# Designing a Minibinder for Exodeoxyribonuclease III

The target is exodeoxyribonuclease III from *Holothuria leucospilota*.

Target sequence: MSADLTIVSYNARGLRQPKIRRQLFAYLHSRNFDICCIQETHSSFSDEKYWENEWGGKVLFSHGDTNSRGVCILLKPSINYEIIKLDTHTFGRYIFIDVLLNEQVYTLVCLYGPNNDTPVFFSNISSKLLSFRGGSIVLAGDFNFVFNLEHDKKGGNCNTNFKTRTECLALMTSHHLLAIWRERNPCLKYFTWSSNITPGIHCRLDFLPCCKTFVSCHK

Starting binder, the first working design: DEPEVVEVEVDGVRIEAEIYQRGDLFNVVLRKGDRRYPYTLLFAREDPEEQRRLLREGIAFRAREVAEA

Predicted structure:
Amino acid sequence: MSADLTIVSYNARGLRQPKIRRQLFAYLHSRNFDICCIQETHSSFSDEKYWENEWGGKVLFSHGDTNSRGVCILLKPSINYEIIKLDTHTFGRYIFIDVLLNEQVYTLVCLYGPNNDTPVFFSNISSKLLSFRGGSIVLAGDFNFVFNLEHDKKGGNCNTNFKTRTECLALMTSHHLLAIWRERNPCLKYFTWSSNITPGIHCRLDFLPCCKTFVSCHK
Amino acid sequence: DEPEVVEVEVDGVRIEAEIYQRGDLFNVVLRKGDRRYPYTLLFAREDPEEQRRLLREGIAFRAREVAEA
Repeated sequence: MSADLTIVSYNARGLRQPKIRRQLFAYLHSRNFDICCIQETHSSFSDEKYWENEWGGKVLFSHGDTNSRGVCILLKPSINYEIIKLDTHTFGRYIFIDVLLNEQVYTLVCLYGPNNDTPVFFSNISSKLLSFRGGSIVLAGDFNFVFNLEHDKKGGNCNTNFKTRTECLALMTSHHLLAIWRERNPCLKYFTWSSNITPGIHCRLDFLPCCKTFVSCHK
Repeated sequence: DEPEVVEVEVDGVRIEAEIYQRGDLFNVVLRKGDRRYPYTLLFAREDPEEQRRLLREGIAFRAREVAEA
């Protein structure tokens, strides 16, 4: 009955240095969550085993370049899960995963949005969501735009990425997503979205303030 | 082991896909000239025919992205 899933999101701004990466992983292990989405990993294919050894659990990657982009999903070693579907971006900007956790299927998208106005990014995500199995949809990550000009950023020059934001809003409408964190903390830049596809099942996510983003599913 | 190799052409640009399969997991490396673009697909709970269909769709979509890069 209770769908208590905690997801956190963190823009790392580069984790190539093992000492810094191990410090982050130690911090994350001390926190209460199930899944962590990291943006700007700056990870490489050849280093995946080092990351997994350091984390002590499963790490899923979408690599960018050594100096830019990259996302990963960290799954705590203590949780019991089955990965049903995985689809990673070739340029390090998203990971789609269907995961069975606590006898419920979640479709999670860990994303790092484009820096320039690029609406096709979200139209591609919307199309790809159609191919993933049903269940609670969670979008987490760094969207790289101001969602609500009055609440997300002060000032009249916050119209950057207007077409990208518009397409993201269209995606949320098409897939019946709500900005759960937004309704509680409307002033934050980074967002987490959840859907109520199955009656009585909710996933609530929070942005982690110390890293400007975090995701928490409670209840 | 040796990967399965598939060639895709997008608007005159040749993309080679090297496919490494382990069970339901597919590690794919797209090659455009000297550049390599790895990614991963997993299709648990799909039969082999559906896995192959999804794999082909995924390669085609990404080949277009790589060709434009």

Every structure and every binding outcome below is computed by structure prediction, not measured in a laboratory.

## 1. A44M

The first mutant carries A44M, in the loop just after the binder's strand 4. It ranks lower than the working design, which stays as it is. A44 rests against the target's I84 and pairs with it backbone to backbone. M44 keeps that pairing and adds contact with the target's E82, but the neighboring binder residues L42 and R45 both lose their contact with I84. A likely reason is size: the longer methionine takes up room beside I84 that its neighbors were using.

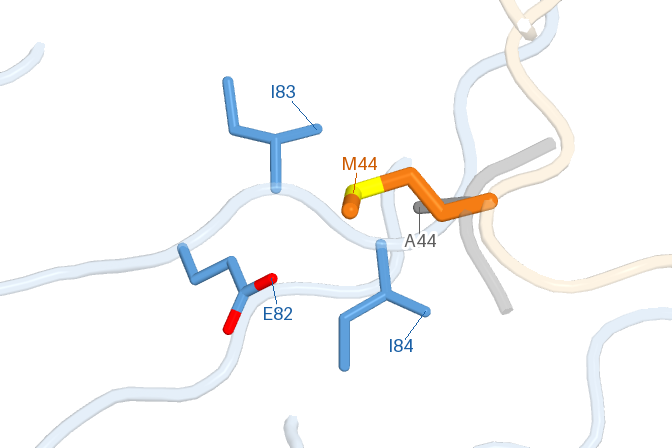
A44M, with the old side chain in gray, the new one in orange, and the target's E82, I83 and I84 in blue. Throughout, dashed lines are the polar contacts of just the one model drawn; the text follows the consensus of the predictions, so the two can differ.

## 2. L30Y + L41V

This mutant pairs L30Y, in strand 3, with L41V, in strand 4. Together the substitutions are predicted to be strongly damaging, and the working design is kept. L30 only grazes the target's T90, and Y30 makes no lasting contact. At position 41, leucine and valine both lie against the target's D87. These small changes do not account for so large a drop, and the mutant cannot show which substitution is responsible.

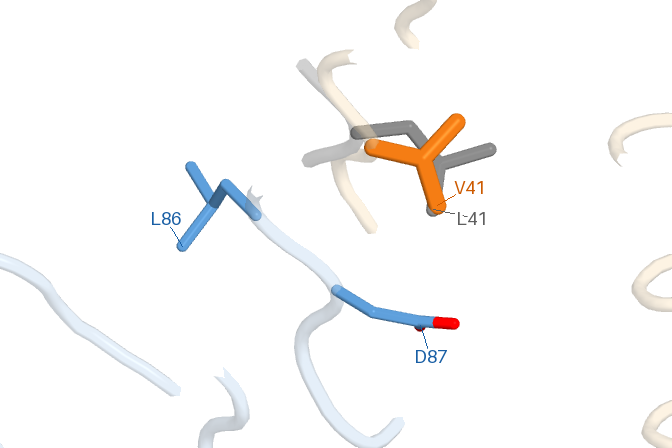
L41V, with the target's L86 and D87.

## 3. F61T + V66K

Both substitutions sit in helix 1, where F61 lies against the target's N124 and V66 lightly meets F91. The double mutant underperforms in silico, so neither change is carried forward. T61 loses the N124 contact, probably because threonine is much smaller than phenylalanine. K66 gains a hydrogen bond to T90, and binder residue Y37 now reaches T90 too. Against that, R35 loses its salt bridge with D65, R62 its contact with T90, and E65 its contact with F91. The two effects cannot be separated here.

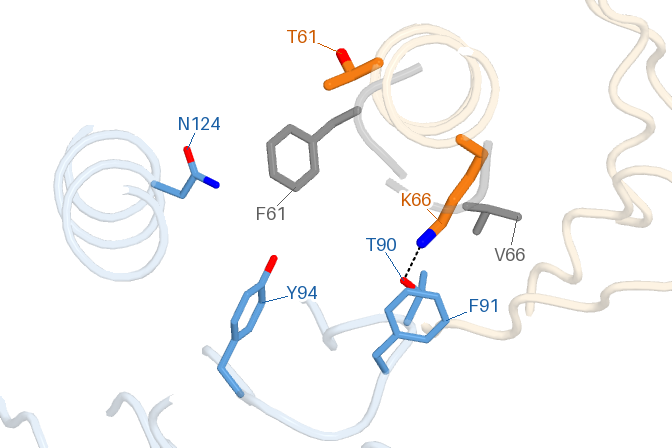
F61T and V66K, with the target's T90, F91, Y94 and N124.

## 4. L42F + R62L

L42F changes the middle of strand 4, and R62L changes helix 1. Predicted affinity is far lower for this mutant, and the working design stands. L42 normally touches the target's I83, I84 and L86 and pairs with L86 through its backbone. R62 forms a salt bridge with D87 and hydrogen-bonds to the backbone of T88. In the mutant the binder adopts a different pose: F42 meets S126, S127 and L130, its backbone bonds to S123, and L62 lies against V120. Leucine at 62 can replace neither the charge nor the hydrogen bond of arginine, which may contribute, but the blame cannot be divided between the two substitutions.

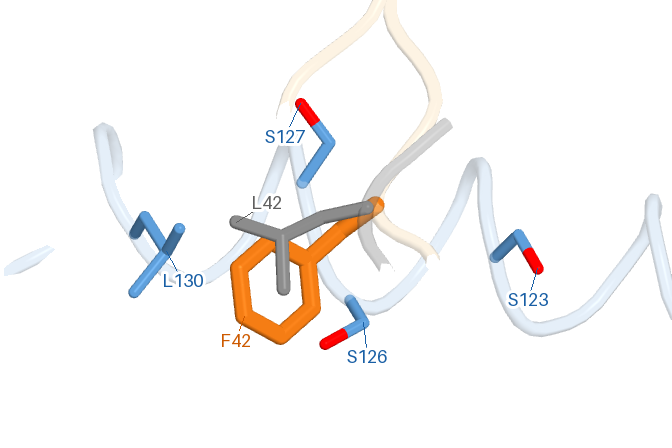
L42F, with the old binder laid onto the new pose and the target's S123, S126, S127 and L130.

## 5. R45D

R45D reverses a charge in the loop after strand 4. The substitution is predicted to be severely damaging and is dropped. R45 forms a salt bridge with the target's E82 and rests against I84. D45 still touches I84, but the salt bridge is gone, the pose shifts, and binder residue R35 loses its own salt bridge with D65. The simplest inference is electrostatic: an acid at 45 would face the acidic E82.

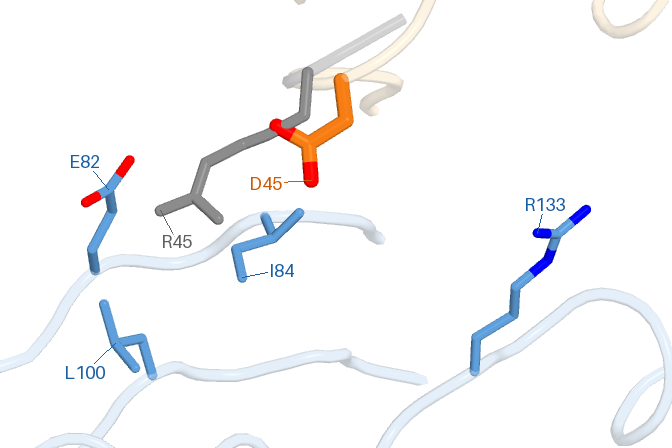
R45D, with the target's E82, I84, L100 and R133.

## 6. E46R

E46R sits one residue further along the same loop. The mutant ranks lower, and the working design is unchanged. E46 has no lasting contact with the target, whereas R46 comes close to the target's K85. Two positive charges repel, which may explain the predicted loss. Binder residue R45 also gives up its contact with I84.

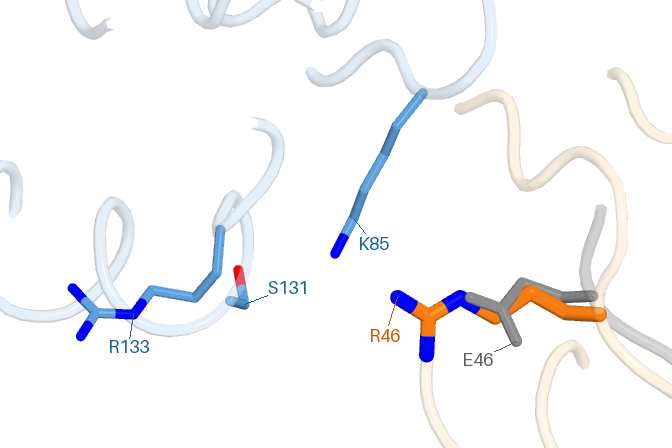
E46R, with the target's K85, S131 and R133.

## 7. T40P

T40P places a proline within strand 4. It is predicted to diminish binding severely, so threonine stays. T40 touches the target's L86 and pairs with T88 through its backbone. For the mutant, the model settles on no pose that can be trusted, so there are no new contacts to read. Proline lacks the backbone N–H that other residues use in strand pairing, which probably makes it a poor fit here.

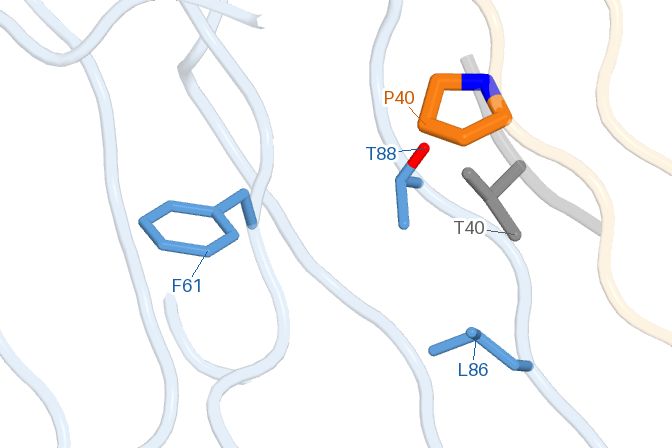
T40P, laid onto the earlier design's pose, with the target's F61, L86 and T88.

## 8. E65W

E65W exchanges an acid in helix 1 for a large aromatic residue. The substitution is predicted to be tolerated: the mutant ranks about level with the working design and does not replace it. E65 hydrogen-bonds to the target's T90 and lies against F91. W65 loses the hydrogen bond but keeps F91 and adds V120, while binder residue L42 loses contact with I84. Aromatic contact may make up for the lost polar one.

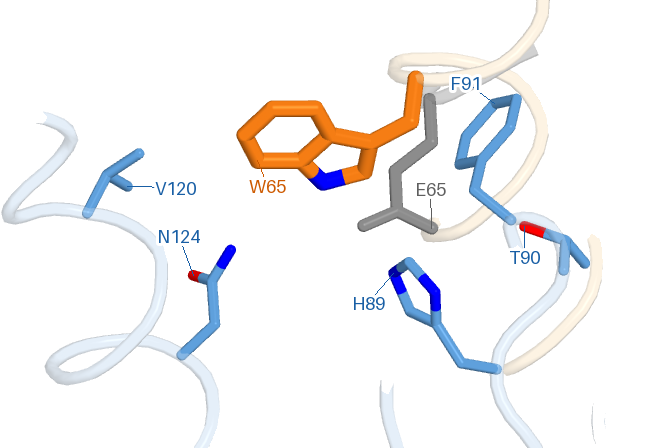
E65W, with the target's H89, T90, F91, V120 and N124.

## 9. E65I

The same helix position now receives isoleucine. This time the substitution is predicted to be highly damaging, and E65 is retained. The model offers no reliable pose, so the fate of the T90 and F91 contacts is unknown. Isoleucine has neither the charge of glutamate nor the aromatic ring of tryptophan, which may be why it fares so differently from E65W.

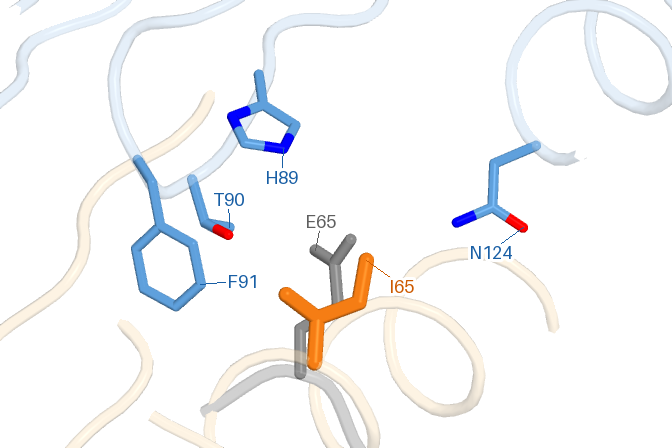
E65I, with the target's H89, T90, F91 and N124.

## 10. L42E + E46Y

L42E puts an acid in the middle of strand 4, and E46Y puts an aromatic residue in the loop beyond it. The pair is predicted to be neutral overall, and the working design carries on. E42 keeps its backbone pairing with L86 and its contact there, but loses I83 and I84. Y46 makes only slight contact with I84 and K85. The contacts do not explain why losing two greasy neighbors costs so little, and one substitution may be masking the other.

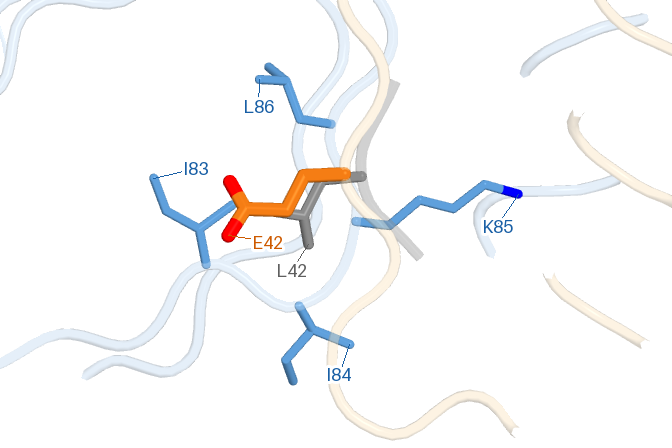
L42E, with the target's I83, I84, K85 and L86.

## 11. F61W

F61W enlarges the aromatic side chain in helix 1. The mutant outperforms the working design in silico and takes its place. Phenylalanine and tryptophan both lie against the target's N124, so tryptophan's larger surface is a plausible reason for the gain. Elsewhere, binder residue E65 picks up a hydrogen bond to H89, while R35 loses its salt bridge with D65. That salt bridge is evidently not essential to a better prediction.

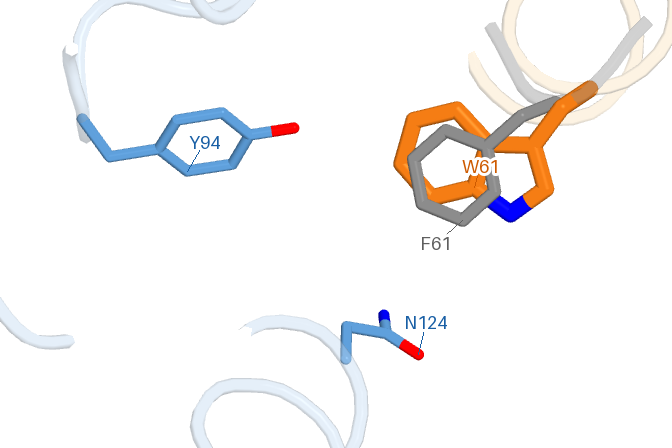
F61W, with the target's Y94 and N124.

## 12. L41I + R62K

L41I is in strand 4 and R62K in helix 1, and both are conservative. Together they are predicted to be advantageous, and the double mutant becomes the working design. I41 touches D87 just as leucine does. K62 keeps everything listed for arginine: the salt bridge with D87, the hydrogen bond to the backbone of T88, the contact with T90, and an unfavorable closeness to the like-charged K128. W61 now also reaches K128. The contacts hardly explain the gain, and credit cannot be assigned to either substitution.

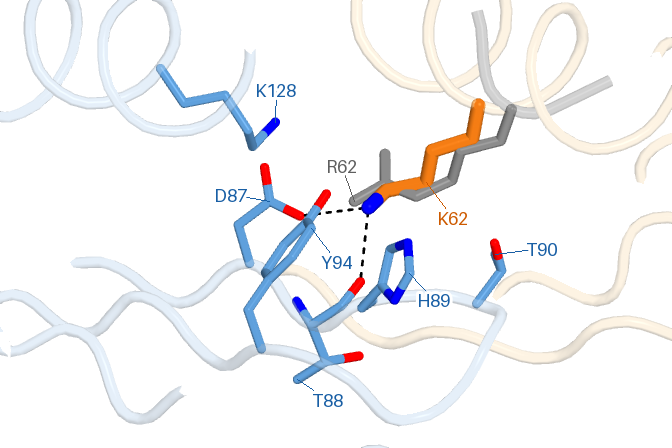
R62K, with the target's D87, T88, H89, T90, Y94 and K128.

## 13. F43W + E65Q

F43W enlarges an aromatic residue in strand 4, and E65Q removes a charge from helix 1. Predicted affinity is much lower, and neither substitution is kept. W43 lies against the target's K85, as F43 does. Q65 rests against F91 but lacks the hydrogen bond that E65 makes to H89. Losing the negative charge at 65 may matter, yet the pairing leaves F43W equally open to suspicion.

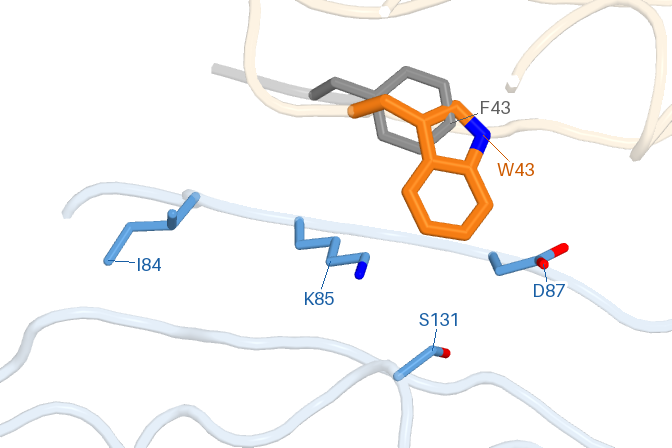
F43W, with the target's I84, K85, D87 and S131.

## 14. W61F

W61F restores the original phenylalanine in the current background. The mutant ranks about the same, so W61 remains. Both side chains lie against N124 and K128, and with F61 the neighboring K62 gains a hydrogen bond to Y94. Either aromatic ring seems to serve here, so the advantage tryptophan showed earlier appears to depend on the residues around it.

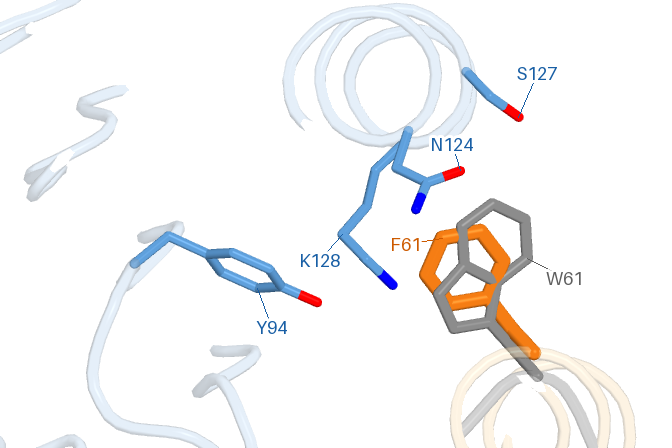
W61F, with the target's Y94, N124, S127 and K128.

## 15. I41L + K62Q

I41L restores the original leucine in strand 4, while K62Q makes the helix 1 position neutral. The mutant ranks higher and becomes the working design. L41 still touches D87. Q62 gives up the salt bridge with D87, but its side chain hydrogen-bonds to the backbone of both T88 and T90 and rests against H89 and T90. The backbones of Y37 and P38 also gain hydrogen bonds to T90. Removing a positive charge near K128 is a plausible benefit. With leucine back at 41, this design differs from the F61W mutant only in having Q62 instead of R62, and it ranks above it, which favors glutamine over arginine.

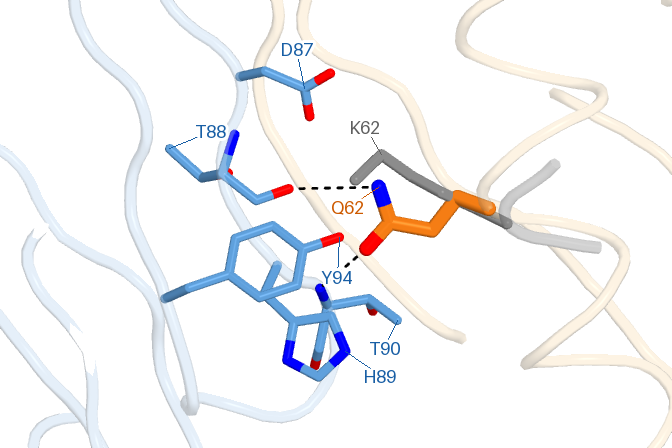
K62Q, with the target's D87, T88, H89, T90 and Y94.

## The best design

The I41L + K62Q mutant is the overall best. It differs from the starting binder at two positions, W61 and Q62, and is predicted to be far better.

Final sequence: DEPEVVEVEVDGVRIEAEIYQRGDLFNVVLRKGDRRYPYTLLFAREDPEEQRRLLREGIAWQAREVAEA

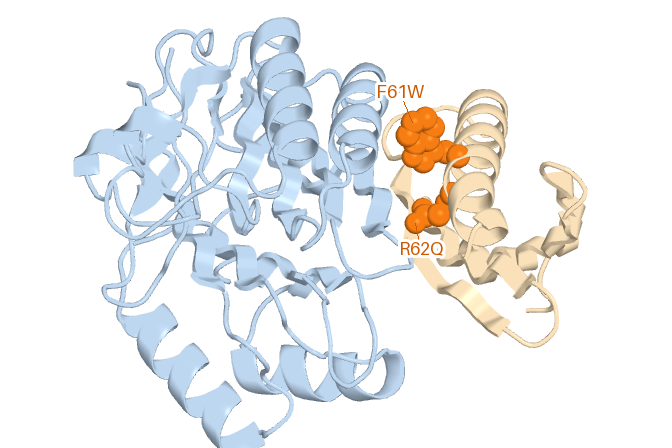
The whole final complex, with the target in pale blue, the binder in pale orange, and the side chains that differ from the start as orange spheres.

## What this target wants from a binder

The predicted interface rests on strand 4 and the loop after it, residues 37 to 45, running along the target's E82 to T90. Helix 1 adds W61, Q62, E65 and V66, which reach toward H89 to F91 and N124 to K128.

In the strand, the predictions favor a residue at 40 that can pair through its backbone, and proline is to be avoided. Position 41 accepts leucine or isoleucine in the better designs; valine appears only in a damaging pair. At 42, leucine fits the greasy patch of I83, I84 and L86. Glutamate is tolerated alongside E46Y, while phenylalanine appears only in a damaging pair. Phenylalanine at 43 is the safe choice, although tryptophan has not been tested alone.

In the loop, the predictions favor a small residue at 44 and a positive one at 45, opposite E82. An acid at 45 is to be avoided, as is a positive charge at 46, near K85.

In the helix, 61 suits a large aromatic residue, and threonine there appears only in a weaker pair. Position 62 favors a polar side chain that can hydrogen-bond to the backbone of T88, with neutral glutamine ahead of arginine; leucine appears only in a damaging pair. At 65, glutamate is preferred, tryptophan is tolerated, and isoleucine is to be avoided. Glutamine at 65 remains in doubt, because it was tried only together with F43W.